Student: The target is a carrier domain-containing protein from Actinomycetes, possibly just one domain of it. Its sequence is: MTEIDQGGLSRAEVEKRVAAIWSDVLHMPQDRPDATFFELQGQSISAVRIITRIEDELGVVVDVGLIFEDPDLATFTAAVVAAAGQDAQAAKPA

The binder is an antibody Fv, which starts as: VH: QVQLVQSGAEVKKPGSSVKVSCKASGGTLSRAAIHWVRQAPGQGLEWMGIIGPKGGMIYYNQRFKGRVTITADESTSTAYMELSSLRSEDTAVYYCARSDPKSKSGSGLPVWGQGTLVTVSS VL: DIVMTQTPLSLSVTPGQPASISCRSSQSLLRSDGKNYLHWYLQKPGQSPQLLIYEASNRASGVPDRFSGSGSGTDFTLKISRVEAEDVGVYYCMQAFRLPYTFGQGTKLEIK

What is the site like?

Tutor: It is mostly helical, with hydrophobic F38, V64, I67 and F68, acidic D63, E69 and D70, and a polar stretch from G42 to S44. All structures and binding effects here are computed, and none has been checked by experiment. Antibody residues are marked heavy or light and numbered sequentially along each chain; unmarked residues are the target's. Each candidate is built from and compared with the template, the best design so far.

Student: What does heavy I58A do?

Tutor: It is predicted to bind better and becomes the template. Both isoleucine and alanine at this CDR-H2 position only graze S44 and F68. The benefit may be indirect, since heavy M57 now reaches V64 and heavy K102 forms a salt bridge with E39.

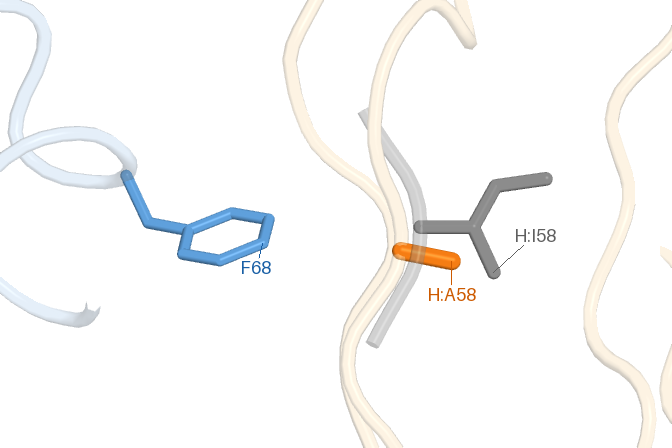
Heavy I58A is shown near F68, with the old side chain gray, the new one orange and the target blue. Here and below, any dashes link polar atoms that lie close in one sampled model; the text follows the consensus of the predictions, so the two can differ.

Student: How about heavy I50V+P53L?

Tutor: Predicted affinity is far lower. In the template's CDR-H2, heavy I50 rests on F68 and heavy P53 on F38, but the candidate cannot be placed reliably. Shortening one side chain or losing the rigid proline could be responsible.

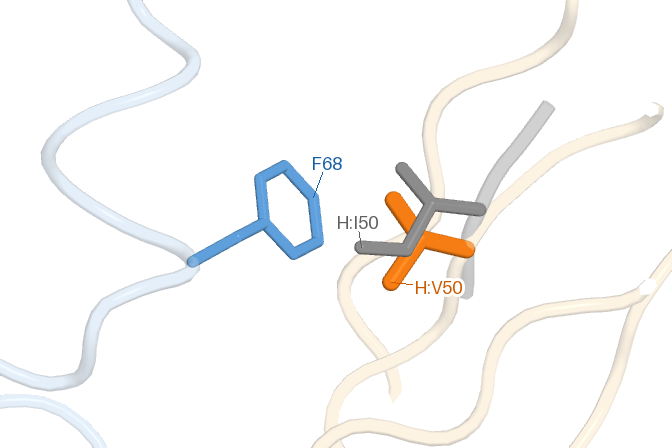
Heavy I50V is shown beside F68.

Student: And heavy I51W+M57L with light Y37K?

Tutor: The set is predicted to be tolerated, without gain, so the template stays. Heavy position 51 skims F68 either way, and heavy L57 keeps the methionine's contacts except F38. Light K37 turns a marginal contact with E69 into a salt bridge, light S32 meets A78, and light L99 gains a backbone hydrogen bond to D63. Gains and losses may cancel.

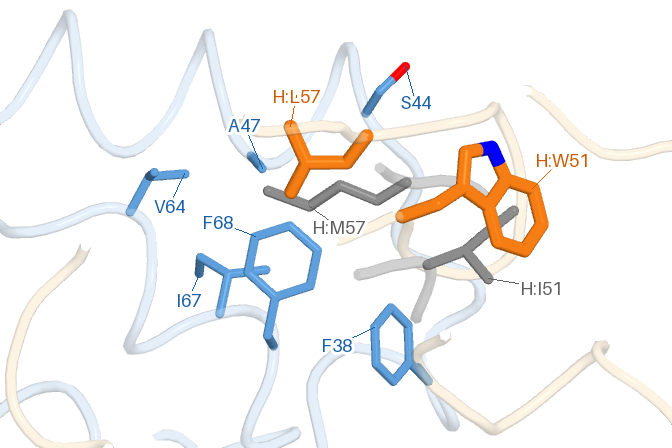
Heavy I51W+M57L is shown with F38, S44, A47, V64, I67 and F68.

Student: What happens with heavy S107T and light R98K?

Tutor: The pair is computed to be favorable and is carried forward. In CDR-H3, heavy S107 has no stable partner, whereas threonine, with its extra methyl group, lies against E69. Light position 98 in CDR-L3 stays at the fringe of D63. Heavy M57 loses V64 and light R31 loses L66. The new packing may help, but neither mutation is tested alone.

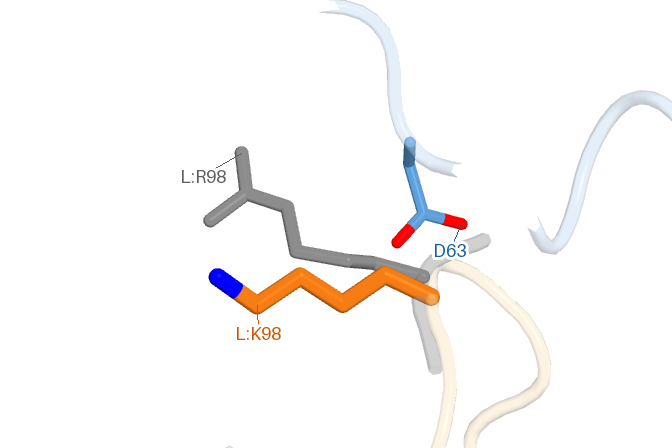
Light R98K is shown near D63.

Student: What about heavy G56M with light L99K?

Tutor: This candidate is predicted to bind far worse, and no dependable complex emerges. In the template, heavy G56 hydrogen-bonds to S44, backbone to backbone, and light L99 covers V64, G65 and F68. Methionine may crowd that close approach, and lysine would bring a charge onto a nonpolar patch.

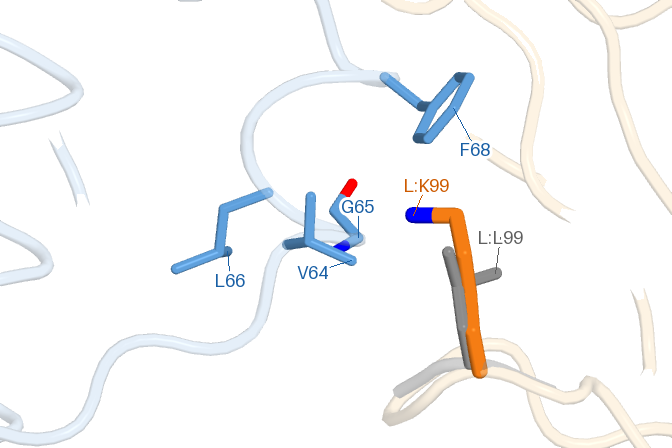
Light L99K is overlaid on the template's pose, with V64, G65, L66 and F68.

Student: How does heavy G52K+Y59R with light L99V fare?

Tutor: It is far inferior by the score, and its placement is uncertain. Heavy G52 only brushes F38 and F68, but heavy Y59 and light L99 both press on V64 and F68. Adding charges while shortening the leucine probably suits this hydrophobic surface poorly.

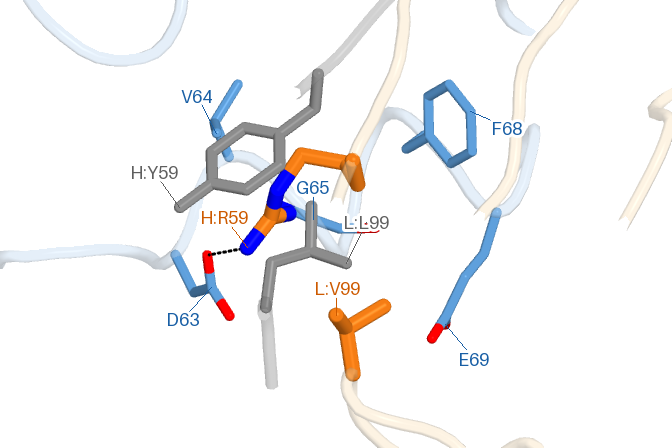
Heavy Y59R and light L99V are shown with D63, V64, G65, F68 and E69.

Student: And heavy A33R+G52A+G55N?

Tutor: Predicted affinity is far higher, making this the template. The old residues make little or no contact. Now heavy R33 in CDR-H1 lies against F38 and F68 and hydrogen-bonds to the F68 backbone. Heavy A52 meets both phenylalanines, while heavy N55 touches F38 and Q43 and hydrogen-bonds to the G42 backbone.

Elsewhere, heavy K54 gains F38, and heavy K102 gains packing and a salt bridge with D70. Heavy P53 gives up F38, heavy M57 leaves A47, and heavy G56 loses its bond to S44. Fuller coverage of the aromatic rings plausibly outweighs these losses, though the credit belongs to the set.

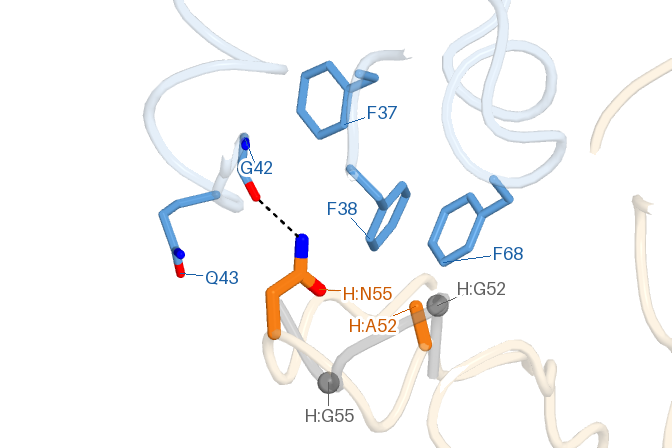
Heavy G52A+G55N is shown with F37, F38, G42, Q43 and F68.

Student: What comes of heavy R33L with light R31A?

Tutor: The pair is predicted to be severely damaging, leaving no trustworthy binding mode. Leucine cannot replace heavy R33's side-chain hydrogen bond to F68, and alanine cannot form light R31's salt bridge from CDR-L1 to E69. Either loss could matter.

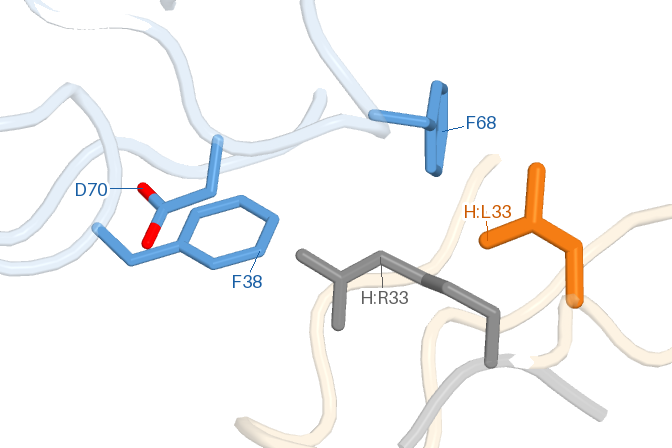
Heavy R33L is shown with F38, F68 and D70.

Student: What does heavy P101K do?

Tutor: It is predicted to bind much worse. The CDR-H3 proline sits against E69, while the lysine engages D70 through packing, a salt bridge and a hydrogen bond to its backbone. However, heavy K102 loses those same interactions. The new lysine seems merely to displace its neighbor, and the loop may also miss proline's stiffness.

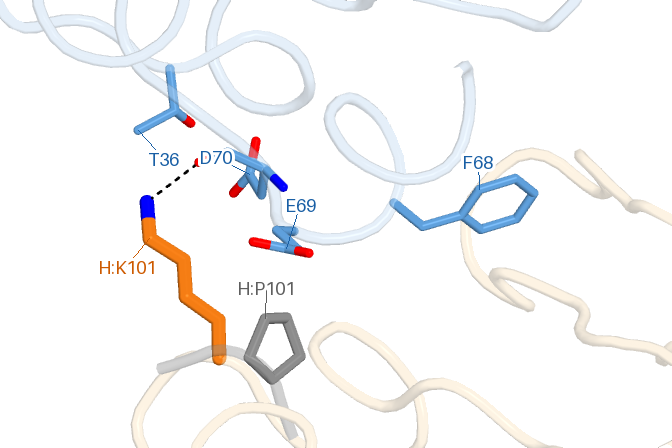
Heavy P101K is shown with T36, F68, E69 and D70.

Student: How about heavy R33A+N55P?

Tutor: That is computed to be strongly unfavorable. Alanine gives up the arginine's hold on F38 and F68. Proline keeps F38 but loses Q43 and the bond to G42. Heavy K54 and heavy M57 also leave F38, and heavy K102 loses its D70 salt bridge, which suggests a wider loosening.

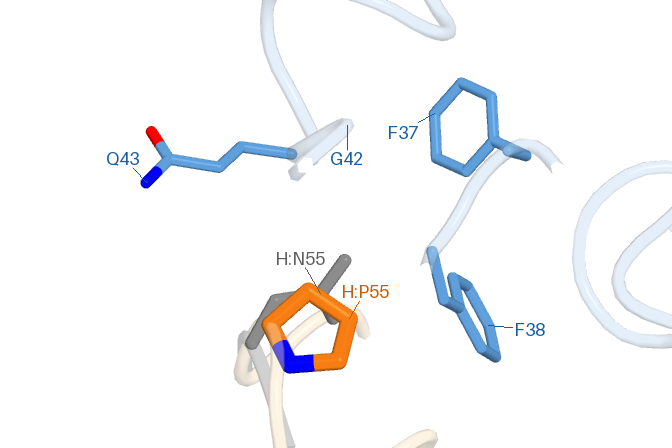
Heavy N55P is shown with F37, F38, G42 and Q43.

Student: And heavy A52V with light S32I+L99K?

Tutor: Predicted affinity is much lower, with no settled pose. Heavy A52 fits against F38 and F68, where branched valine may be too bulky, while light S32 hardly reaches A78 and A82. Light L99K again puts a charge where leucine covers V64, G65 and F68, making it a suspect, though an unproven one.

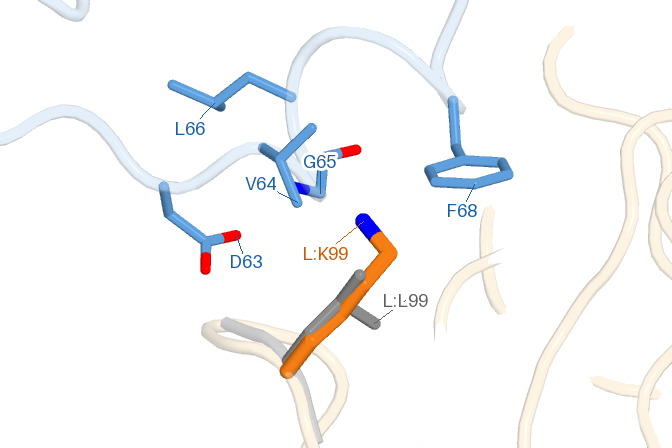
Light L99K is superimposed on the template's pose, near D63, V64, G65, L66 and F68.

Student: What about heavy N55Y+K102Y?

Tutor: Predicted affinity is about the same, and the template is kept. Heavy Y55 retains F38 but neither Q43 nor the G42 bond. Heavy Y102 still touches and hydrogen-bonds to D70, without the salt bridge. Heavy M57 gains F37 and Q43, while heavy R33, heavy A52 and heavy K54 lose F38. The tyrosines' broad rings may compensate.

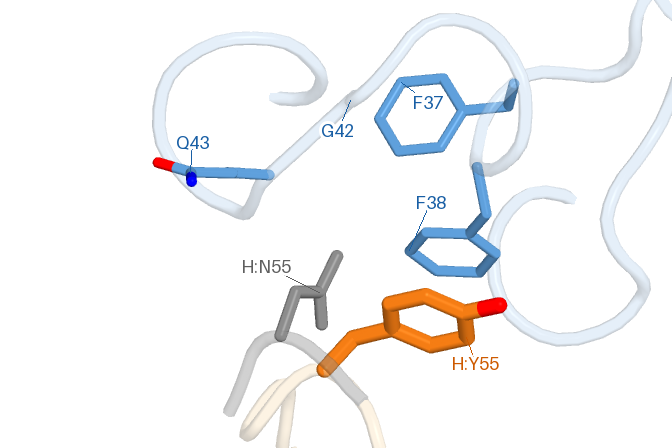
Heavy N55Y is shown with F37, F38, G42 and Q43.

Student: How does heavy A52K fare?

Tutor: It is inferior by the score. Lysine contacts F38 and F68 as alanine does, but heavy R33 and heavy K54 come away from F38. A long, positive side chain may crowd or repel these positive neighbors.

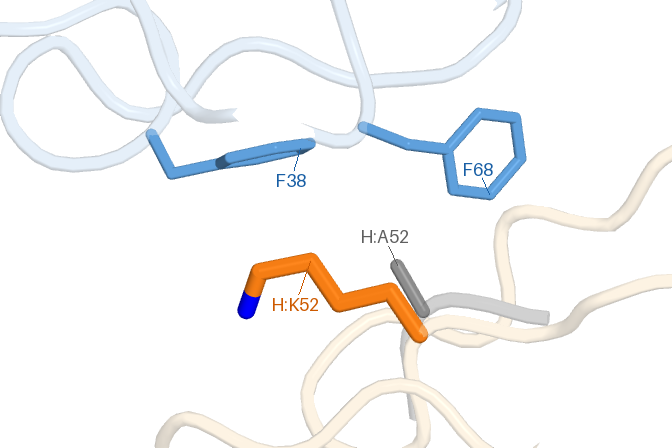
Heavy A52K is shown with F38 and F68.

Student: And heavy N55P by itself?

Tutor: It is predicted to bind worse. Proline keeps F38 and Q43 but cannot donate a hydrogen bond to G42, and heavy K54 and heavy M57 lose F38. The tyrosine candidate also lacks that bond, so proline's backbone constraint may be part of the cost. The drop is smaller than with heavy R33A included, suggesting that the arginine itself contributes.

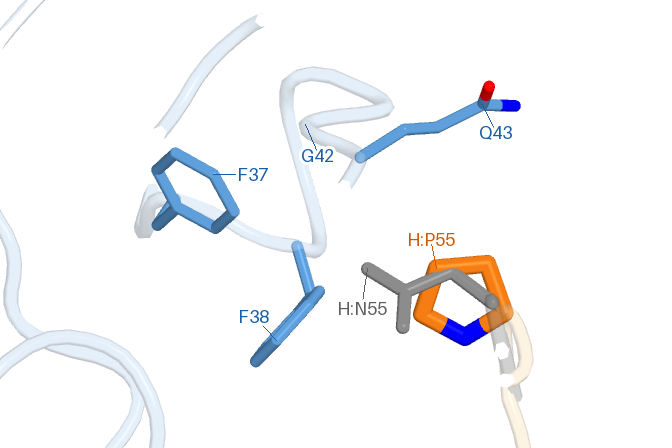
Heavy N55P is drawn beside F37, F38, G42 and Q43.

Student: What happens with heavy M57F+T107H and light Y37Q?

Tutor: Together they are predicted to be highly damaging. Heavy F57 trades F38 for A47 and V64, heavy H107 shifts from E69 to F68, and light Q37 loses the tyrosine's faint touch on E69. Heavy K54 also leaves F38. Poorer coverage of F38 and E69 may contribute, but the contacts do not clearly explain so large a drop.

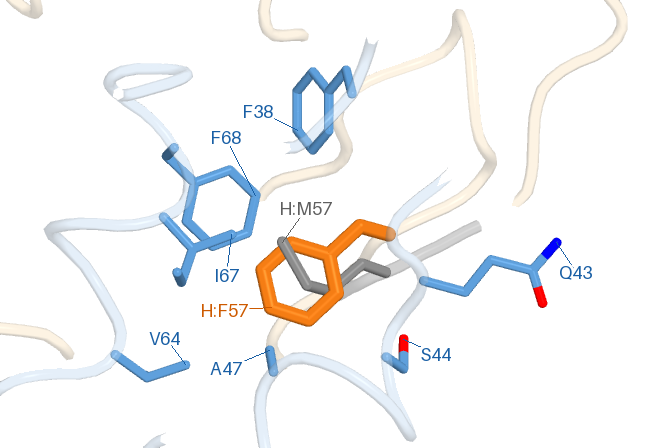
Heavy M57F is shown with F38, Q43, S44, A47, V64, I67 and F68.

Student: How about heavy N55P+P101K with light F97L?

Tutor: This candidate is far inferior by the score. Heavy P55 keeps only F38, which heavy K54 loses. Heavy K101 moves from E69 to D70, and heavy K102 loses its packing and hydrogen bond there. Light position 97 remains peripheral, near D63. Each heavy mutation is unfavorable alone, so the light one need not be at fault.

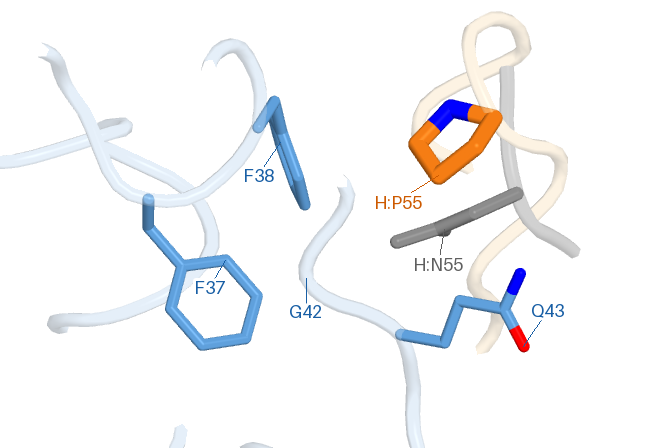
Heavy N55P appears with F37, F38, G42 and Q43.

Student: What does light S32I do alone?

Tutor: It is predicted to be tolerated, with no real change, and is not adopted. Serine is only just within reach of A78 and A82, whereas isoleucine settles against A82. Heavy K54 loses F38. Extra packing at this edge seems to add little.

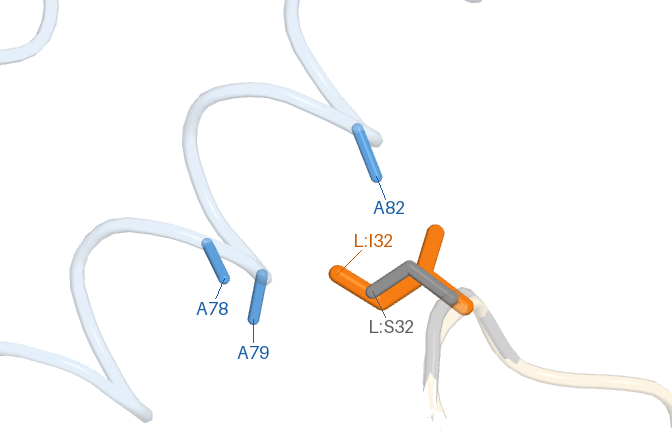
Light S32I is shown with A78, A79 and A82.

Student: Which design is best overall?

Tutor: The one carrying heavy A33R+G52A+G55N+I58A+S107T and light R98K. It is predicted to bind far better than the start, and its interface is modeled with confidence. Its sequence is: VH: QVQLVQSGAEVKKPGSSVKVSCKASGGTLSRARIHWVRQAPGQGLEWMGIIAPKNGMAYYNQRFKGRVTITADESTSTAYMELSSLRSEDTAVYYCARSDPKSKSGTGLPVWGQGTLVTVSS VL: DIVMTQTPLSLSVTPGQPASISCRSSQSLLRSDGKNYLHWYLQKPGQSPQLLIYEASNRASGVPDRFSGSGSGTDFTLKISRVEAEDVGVYYCMQAFKLPYTFGQGTKLEIK

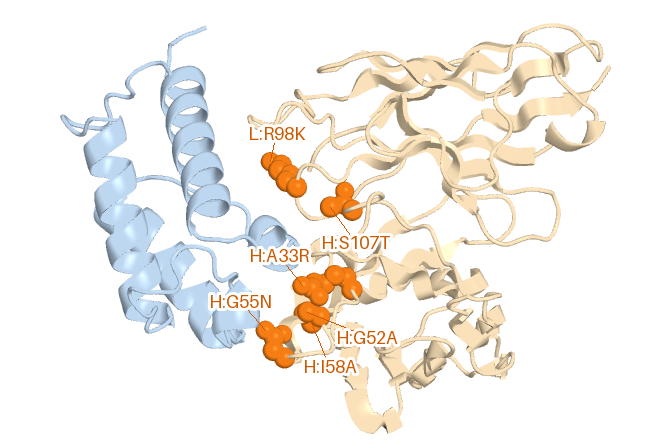
The final complex is shown with the target pale blue, the binder pale orange and the mutated side chains as orange spheres.

Student: So what does this target want from a binder?

Tutor: The predictions favor close packing around F38 and F68, supported by hydrogen bonds to the target's backbone. That means arginine at heavy 33, a small alanine at heavy 52 and asparagine at heavy 55, although tyrosine there is tolerated alongside heavy K102Y. Hydrophobic side chains at heavy I50, heavy M57, heavy Y59 and light L99 complete the cover over F68 and its surroundings, though these positions are only varied in combinations.

Along the acidic edge, the favored arrangement pairs light R31 with E69 and heavy K102 with D70, while heavy P101 and heavy T107 rest on E69 and light K98 on D63.

The predictions argue against proline at heavy 55, lysine at heavy 52 or heavy 101, and removing heavy R33. More tentatively, they disfavor shortening or charging the hydrophobic contact residues. A new contact is no guarantee of higher predicted affinity, especially when it takes over a neighbor's partner.